# Editing an antibody Fv against eukaryotic translation initiation factor 1b

## The starting design

The target was eukaryotic translation initiation factor 1b, and the binder was an antibody Fv. All structures and effects on binding described here came from a prediction model, not from laboratory tests.

Target: MSTIQNLQSFDPFADATKGDDLLPAGTEDYIHIRIQQRNGRKTLTTVQGIADDYDKKKLVKAFKKKFACNGTVIEHPEYGEVIQLQGDQRKNICQFLLEVGIVKEEQLKVHGF

Starting design: VH: QVQLVQSGAEVKKPGSSVKVSCKASGGTLRESKVSWVRQAPGQGLEWMGWILQIIDTTNYAQKFQGRVIITADESSNTAYMELNSLKSEDTAVYYCAKQIAIRDSDTGEPLGAVLGIWGQGTMVTVSS VL: DIVLTQTPLSLPVSLGDQASISCRSSQSLVDSLGNNYLHWYLQKPGQSPKLLIYKASNRFSGVPDRFSGSGSGTDFTLKISRVEAEDLGVYFCSQDYSDYSITFGAGTKLELK

Predicted structure:
Amino acid sequence: MSTIQNLQSFDPFADATKGDDLLPAGTEDYIHIRIQQRNGRKTLTTVQGIADDYDKKKLVKAFKKKFACNGTVIEHPEYGEVIQLQGDQRKNICQFLLEVGIVKEEQLKVHGF
Amino acid sequence: QVQLVQSGAEVKKPGSSVKVSCKASGGTLRESKVSWVRQAPGQGLEWMGWILQIIDTTNYAQKFQGRVIITADESSNTAYMELNSLKSEDTAVYYCAKQIAIRDSDTGEPLGAVLGIWGQGTMVTVSS
Amino acid sequence: DIVLTQTPLSLPVSLGDQASISCRSSQSLVDSLGNNYLHWYLQKPGQSPKLLIYKASNRFSGVPDRFSGSGSGTDFTLKISRVEAEDLGVYFCSQDYSDYSITFGAGTKLELK
Repeated sequence: MSTIQNLQSFDPFADATKGDDLLPAGTEDYIHIRIQQRNGRKTLTTVQGIADDYDKKKLVKAFKKKFACNGTVIEHPEYGEVIQLQGDQRKNICQFLLEVGIVKEEQLKVHGF
Repeated sequence: QVQLVQSGAEVKKPGSSVKVSCKASGGTLRESKVSWVRQAPGQGLEWMGWILQIIDTTNYAQKFQGRVIITADESSNTAYMELNSLKSEDTAVYYCAKQIAIRDSDTGEPLGAVLGIWGQGTMVTVSS
Repeated sequence: DIVLTQTPLSLPVSLGDQASISCRSSQSLVDSLGNNYLHWYLQKPGQSPKLLIYKASNRFSGVPDRFSGSGSGTDFTLKISRVEAEDLGVYFCSQDYSDYSITFGAGTKLELK
């Protein structure tokens, strides 16, 4: 079940929309949830900034099972471990993180529409 | 309607260990924090730590760090709390408590989680 | 640790009385969105605690509307408009502002005169 093709070839910040959808890393203590679209077909969702206390690989495993989607953890030179999920998972991710109790609502920054 | 049923009362000698179980019915423990909270006779409530199975994470109150081990078994839907090196001041009722998801009543939007479901408690008596 | 101070520690009442219980926090429990991480529980004799009020002012499902919570930041109040026999017991406030240190007030015993 690890057939996530081309997911690791995507830079989560290369296809980011306007600059108001991006915040400088390390200046705020937020969890950033973004989408990327390519030619209108393959939407990816990225999650940046989850505390290092949490194992992102285990979190991705939970996301994949719960949302029935592909996903992986990528290593970014500046932002560290970033979660990538197939599809537009923004609402699903926010609901999960709030309901399991590992984030506060004030920590979440959802980018895009 | 989730219910939590804990193992029975125990009498222990100082220096020994106790392991209390907390079995859930009517819902899974996997996707919510399960906390352990104790209450010494005539005293208030003291949080010991929690486990979140879905991401295999535990967190312990500093007072109990090194003495408490909180675990869970998904197949039996049971959480456990083990307290080591027991002393007489560890005599207390031990509760497991599960977080519940909170939603805005008007919009249905998720608002977070709070401890909402408690087990019946397990009396642990430590005496020589 | 965040210390919660409840007053009074004992509150003798007659059935039908109004009752008011205070909980003061050593640190602010309100976040940037206005959420207060202060909750109220009732523990009847020989029973486990039961949730009454979450996030300072929200009644939990099945809790009678004679219970109300108010306050923000460091000062919180639980009120019972007309005490009934089933309301007797010990009331605890609790805070979960941080995942690392969940604490409880010492309790207020609501008892018959």

Numbering runs sequentially along each chain. H: and L: mark the binder's heavy and light chains, and unprefixed residues belong to the target. The parent is the best design at the time of each edit.

The heavy chain lay across a largely helical surface. In CDR-H1, H:Glu31 formed a salt bridge with Lys66, and H:Lys33 hydrogen-bonded to the Gly101 backbone. CDR-H2 set H:Leu52, H:Ile54 and H:Ile55 against a hydrophobic patch comprising Tyr54, Leu59, Ala62, Phe96, Val100 and Ile102. CDR-H3 covered Gln95, Leu98 and Glu99. On the light chain, CDR-L1 met Lys104, Glu105 and Glu106, while CDR-L3 reached Lys104 and Asp53.

## H:aspartate 56 to histidine, L:serine 32 to glycine

The grip of the H:His56/L:Gly32 variant was predicted to loosen. In CDR-H2, histidine still touched Lys58 but lacked aspartate's salt bridge to it. In CDR-L1, glycine kept the backbone hydrogen bond to Glu106 but lost the side-chain one. These losses may have outweighed new CDR-L3 contacts with Lys104. The parent stayed.

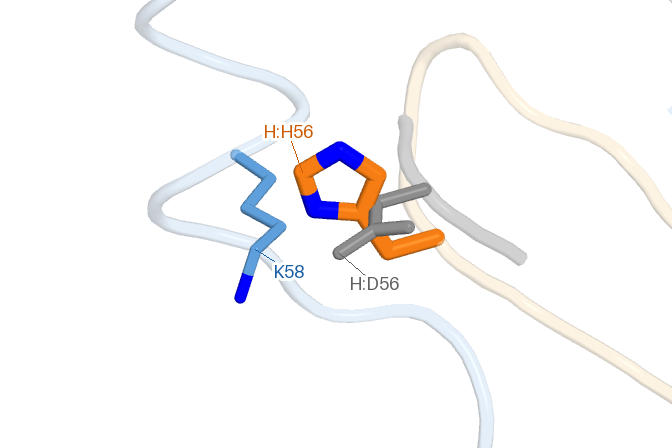
H:aspartate 56 to histidine beside Lys58, with the old side chain gray, the new one orange and target residues blue. Dashes in these pictures mark polar contacts in a single prediction; the discussion ignores those that don't recur across predictions.

## H:arginine 103 to serine, H:leucine 111 to isoleucine

Introduced together, these CDR-H3 edits were a neutral change for predicted binding. Serine gave up arginine's salt bridge with Glu99, while isoleucine settled against Glu105, which leucine had only grazed. Either the bridge mattered little or the new contact compensated. Neither edit was kept.

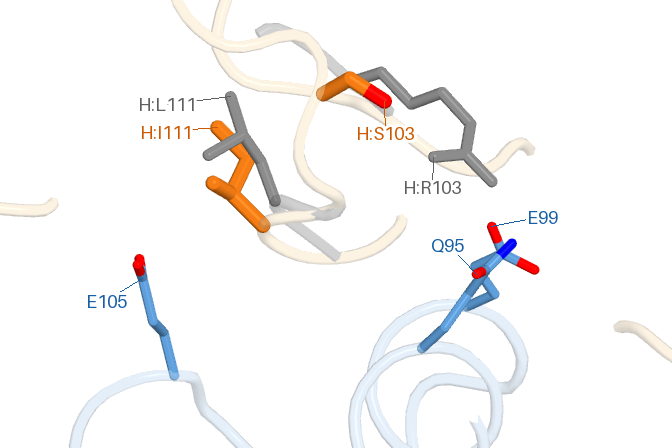
H:arginine 103 to serine and H:leucine 111 to isoleucine, with Gln95, Glu99 and Glu105.

## H:threonine 57 to arginine, L:serine 32 to threonine

This change was computed to be neutral for binding. In CDR-H2, H:Arg57 stayed against Tyr54 and added a salt bridge and a hydrogen bond to Asp53. L:Thr32 preserved serine's hydroxyl and its bonds to Glu106. The added pairing brought no evident gain, perhaps because exposed charges are already well served by water. The parent remained.

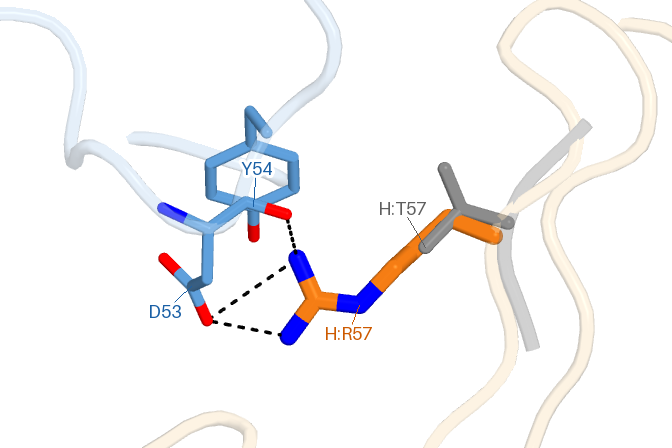
H:threonine 57 to arginine, with Asp53 and Tyr54.

## L:tyrosine 37 to glutamate, L:tyrosine 100 to histidine

When both tyrosines were replaced, modelled binding was weakened. In CDR-L1, L:Glu37 turned simple contact with Lys104 into a salt bridge, but brought negative charge close to Glu106, and L:Ser32 lost its bonds to that residue. In CDR-L3, L:His100 touched Asp53 without tyrosine's hydrogen bond. Repulsion and lost bonds probably outweighed the bridge, and the variant was dropped.

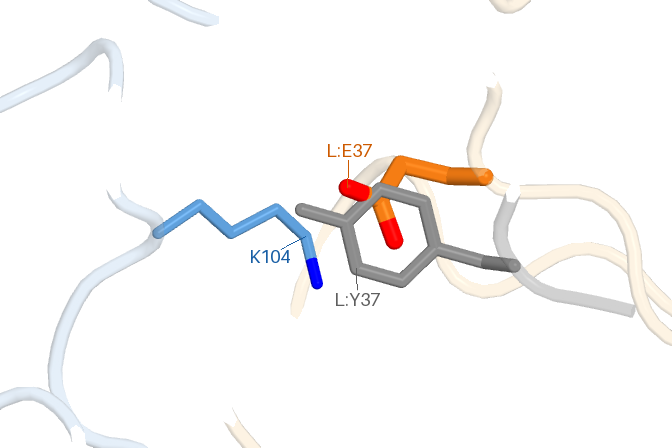
L:tyrosine 37 to glutamate beside Lys104.

## L:leucine 33 to phenylalanine, L:tyrosine 100 to asparagine

This variant's hold on the target was predicted to slacken. Leucine, in CDR-L1, had rested on Glu105 and Glu106, whereas the bulkier ring lay against Tyr30, Glu106 and Gln107. The shorter L:Asn100 scarcely reached Asp53. CDR-H2 also lost contacts with Ala62, Ile102 and Tyr54, suggesting that the whole Fv had shifted. The parent stayed.

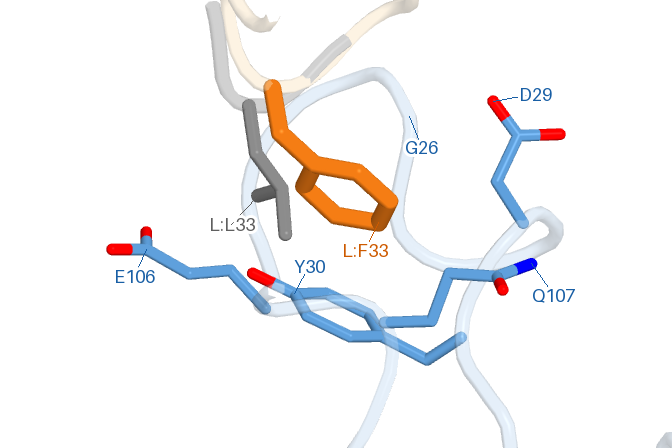
L:leucine 33 to phenylalanine, with the old binder laid onto the new pose, near Gly26, Asp29, Tyr30, Glu106 and Gln107.

## L:leucine 33 to isoleucine, L:tyrosine 37 to methionine

Introduced into CDR-L1, this pair was a setback for predicted binding. Isoleucine, like phenylalanine, exchanged Glu105 for Tyr30. Methionine still met Lys104, but L:Tyr97 lost its backbone hydrogen bond to that lysine. The original shapes may have seated the light chain better. Both edits were discarded.

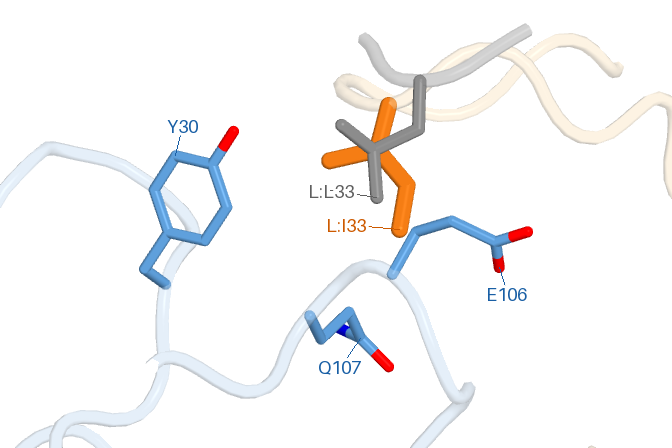
L:leucine 33 to isoleucine, with the old binder laid onto the new pose, near Tyr30, Glu106 and Gln107.

## H:lysine 33 to leucine, H:isoleucine 55 to methionine

This change hurt computed binding severely. Leucine still touched Gly101 but had no amino group to bond with its backbone. Methionine kept isoleucine's contacts with Tyr54, Leu59 and Ile102. The missing hydrogen bond was the clearest difference, though methionine's flexibility may also have counted. The parent was retained.

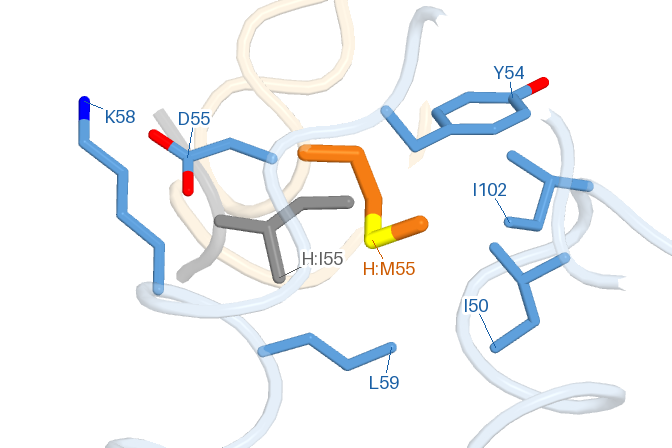
H:isoleucine 55 to methionine among Ile50, Tyr54, Asp55, Lys58, Leu59 and Ile102.

## H:glutamate 31 to serine, L:serine 32 to proline

With these edits in the parent, predicted binding was greatly weakened. The model could not place the variant reliably, so its contacts were unknown. Serine lacks the charge that had paired with Lys66, and proline lacks both the hydroxyl and the backbone NH available for bonding to Glu106. Either could have been responsible, and neither was kept.

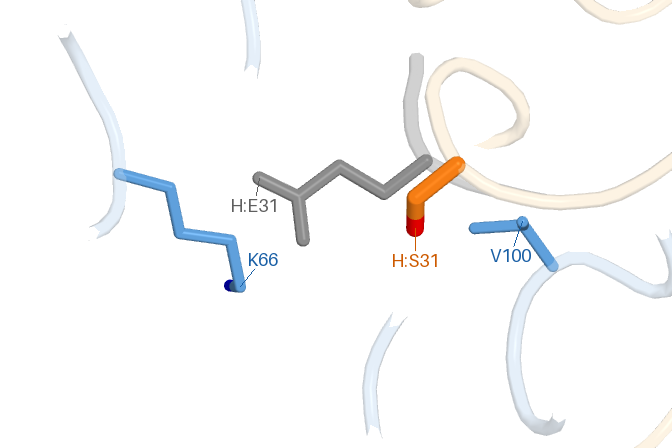
H:glutamate 31 to serine, with Lys66 and Val100.

## H:arginine 103 to phenylalanine, L:leucine 33 to lysine

The modelled grip of this variant loosened sharply, and no dependable binding arrangement emerged. Losing the Glu99 salt bridge had been tolerated in the serine variant, so suspicion fell on the bulky ring or on the loss of L:Leu33. Lysine might have been expected to suit Glu105 and Glu106, but it did not save the pair. The parent stayed.

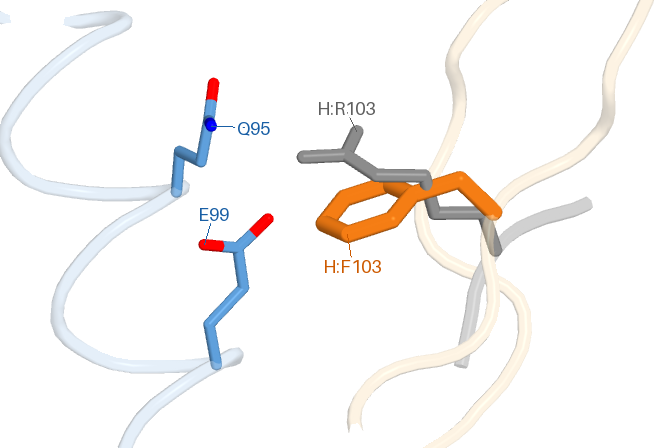
H:arginine 103 to phenylalanine, with the variant laid onto the earlier design's pose, near Gln95 and Glu99.

## H:glutamate 31 to arginine, H:threonine 57 to methionine

In this binder, these edits were a large setback for predicted binding, and the pose became uncertain. Arginine put positive charge where glutamate had attracted Lys66. Methionine replaced the threonine beside Tyr54, but a long side chain had been tolerated there before, making the charge reversal the likelier cause. The variant was set aside.

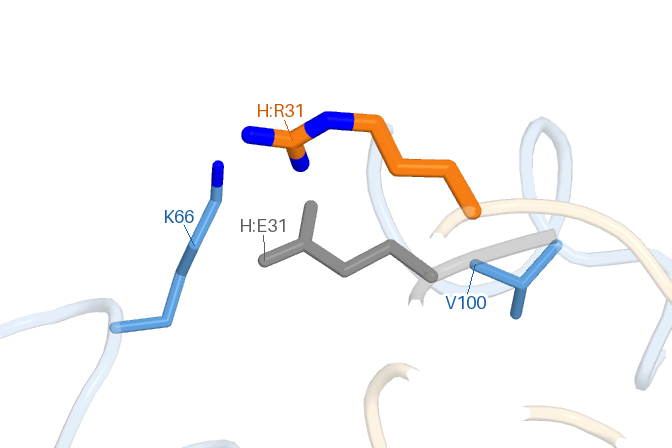
H:glutamate 31 to arginine, with Lys66 and Val100.

## H:threonine 57 to alanine, H:proline 110 to valine

This change helped predicted binding. Alanine maintained the Tyr54 contact with less bulk. In CDR-H3, valine kept proline's contacts with Gln95 and Leu98, extended them to Glu99, and made a backbone hydrogen bond to Gln95, while neighbouring H:Glu109 reached Lys91. Removing proline frees a backbone NH and may have let the loop settle on the helix, although the edits were not tested separately. This variant became the parent.

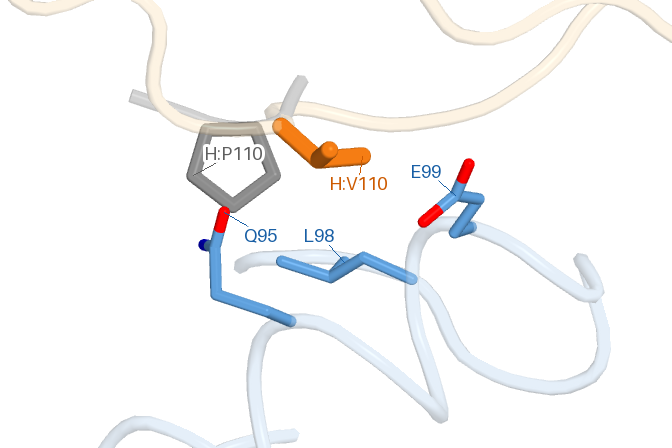
H:proline 110 to valine against Gln95, Leu98 and Glu99.

## H:lysine 33 to asparagine, H:leucine 52 to lysine

When these edits entered the new parent, computed binding was much weakened. Asparagine bonded to the backbones of Val100 and Gly101. H:Lys52 also bonded to Gly101 and touched Ile102, but abandoned leucine's contact with Val100. H:Ile55 and H:Asp56 lost their packing against Lys58, and H:Arg30 approached the like-charged Lys65. The extra hydrogen bonds apparently could not offset a charge in the hydrophobic patch or the loss of H:Lys33. Neither edit was kept.

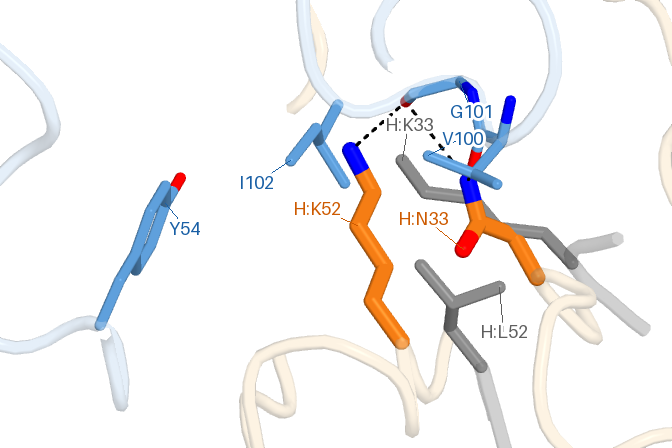
H:lysine 33 to asparagine and H:leucine 52 to lysine, with Tyr54, Val100, Gly101 and Ile102.

## H:threonine 58 to isoleucine, L:aspartate 99 to proline

The grip of this variant was predicted to tighten. Position H:58, in CDR-H2, made no lasting target contact with either side chain. In CDR-L3, proline traded aspartate's salt bridge with Lys104 for nonpolar contact with Ile102 and Lys104, and L:Asp96 took up the bridge. The loop thus seemed to gain packing without sacrificing charge pairing, though an indirect contribution from isoleucine remained possible. Both edits were carried forward.

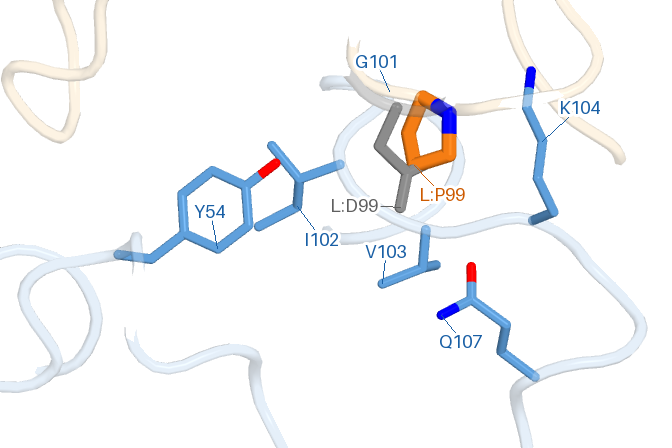
L:aspartate 99 to proline, with Tyr54, Gly101, Ile102, Val103, Lys104 and Gln107.

## H:leucine 111 to threonine, H:alanine 113 to valine

Introduced into CDR-H3, this pair made no real difference to modelled binding. Threonine lost leucine's glancing contacts with Leu98 and Glu105, and valine, like alanine, only brushed Leu98 and Glu99. Both positions appeared too peripheral to matter much. The parent stayed.

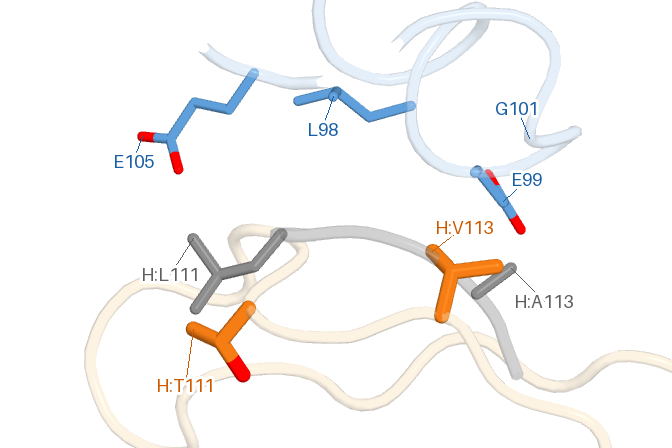
H:leucine 111 to threonine and H:alanine 113 to valine, with Leu98, Glu99, Gly101 and Glu105.

## H:valine 110 to isoleucine, L:tyrosine 100 to tryptophan

This change was neutral for predicted binding. Isoleucine held Leu98 and Glu99 but lost Gln95. Tryptophan kept tyrosine's contact with Asp53 and Tyr54, and hydrogen-bonded to Glu28 instead of Asp53. One large aromatic could apparently stand in for another. The parent was retained.

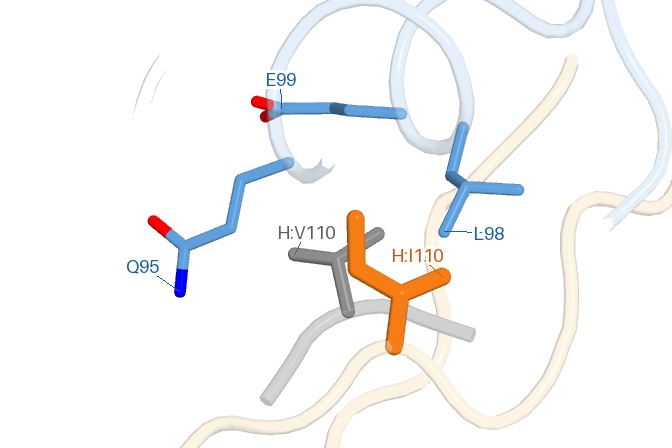
H:valine 110 to isoleucine, with Gln95, Leu98 and Glu99.

## H:valine 110 to phenylalanine, H:alanine 113 to proline

With these edits, computed binding was left essentially unchanged. Phenylalanine covered Leu98 and Glu99 without valine's hydrogen bond to Gln95, and proline remained as marginal as alanine. H:Glu109 also let go of Lys91. Neither lost interaction therefore seemed essential, and the parent stayed.

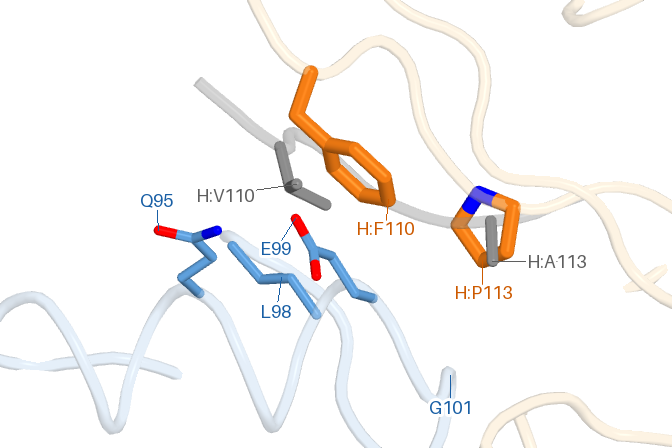
H:valine 110 to phenylalanine and H:alanine 113 to proline, with Gln95, Leu98, Glu99 and Gly101.

## The resulting design

The best design carried H:Ala57, H:Ile58, H:Val110 and L:Pro99. Its interface was confidently modelled, and its predicted binding was far better than that of the start.

Final design: VH: QVQLVQSGAEVKKPGSSVKVSCKASGGTLRESKVSWVRQAPGQGLEWMGWILQIIDAINYAQKFQGRVIITADESSNTAYMELNSLKSEDTAVYYCAKQIAIRDSDTGEVLGAVLGIWGQGTMVTVSS VL: DIVLTQTPLSLPVSLGDQASISCRSSQSLVDSLGNNYLHWYLQKPGQSPKLLIYKASNRFSGVPDRFSGSGSGTDFTLKISRVEAEDLGVYFCSQDYSPYSITFGAGTKLELK

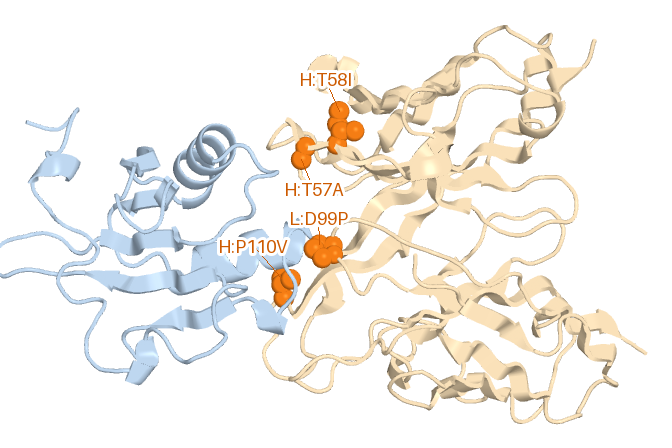
The whole final complex, with the target pale blue, the binder pale orange and side chains that differ from the start as orange spheres.

## What this target wants

Every variant paired its edits, so single-position preferences are inferences. The predictions favored a hydrophobic centre, with H:Leu52, H:Ile54 and H:Ile55 covering the patch around Phe96, Val100 and Ile102. Around it, they favored acids at H:31, H:56 and L:96, facing Lys66, Lys58 and Lys104, and lysine at H:33 for the Gly101 backbone.

At H:110, valine, isoleucine or phenylalanine served over Leu98 and Glu99, and alanine sufficed at H:57. The light chain did best with a hydroxyl at L:32, leucine at L:33, tyrosine at L:37, proline at L:99 and a large aromatic at L:100. H:111 and H:113 tolerated change without benefit.

The predictions argued against replacing H:Glu31 or H:Lys33, charging the hydrophobic patch, adding an acid near Glu106, or shrinking L:100. An extra salt bridge or hydrogen bond was no assurance of better predicted binding.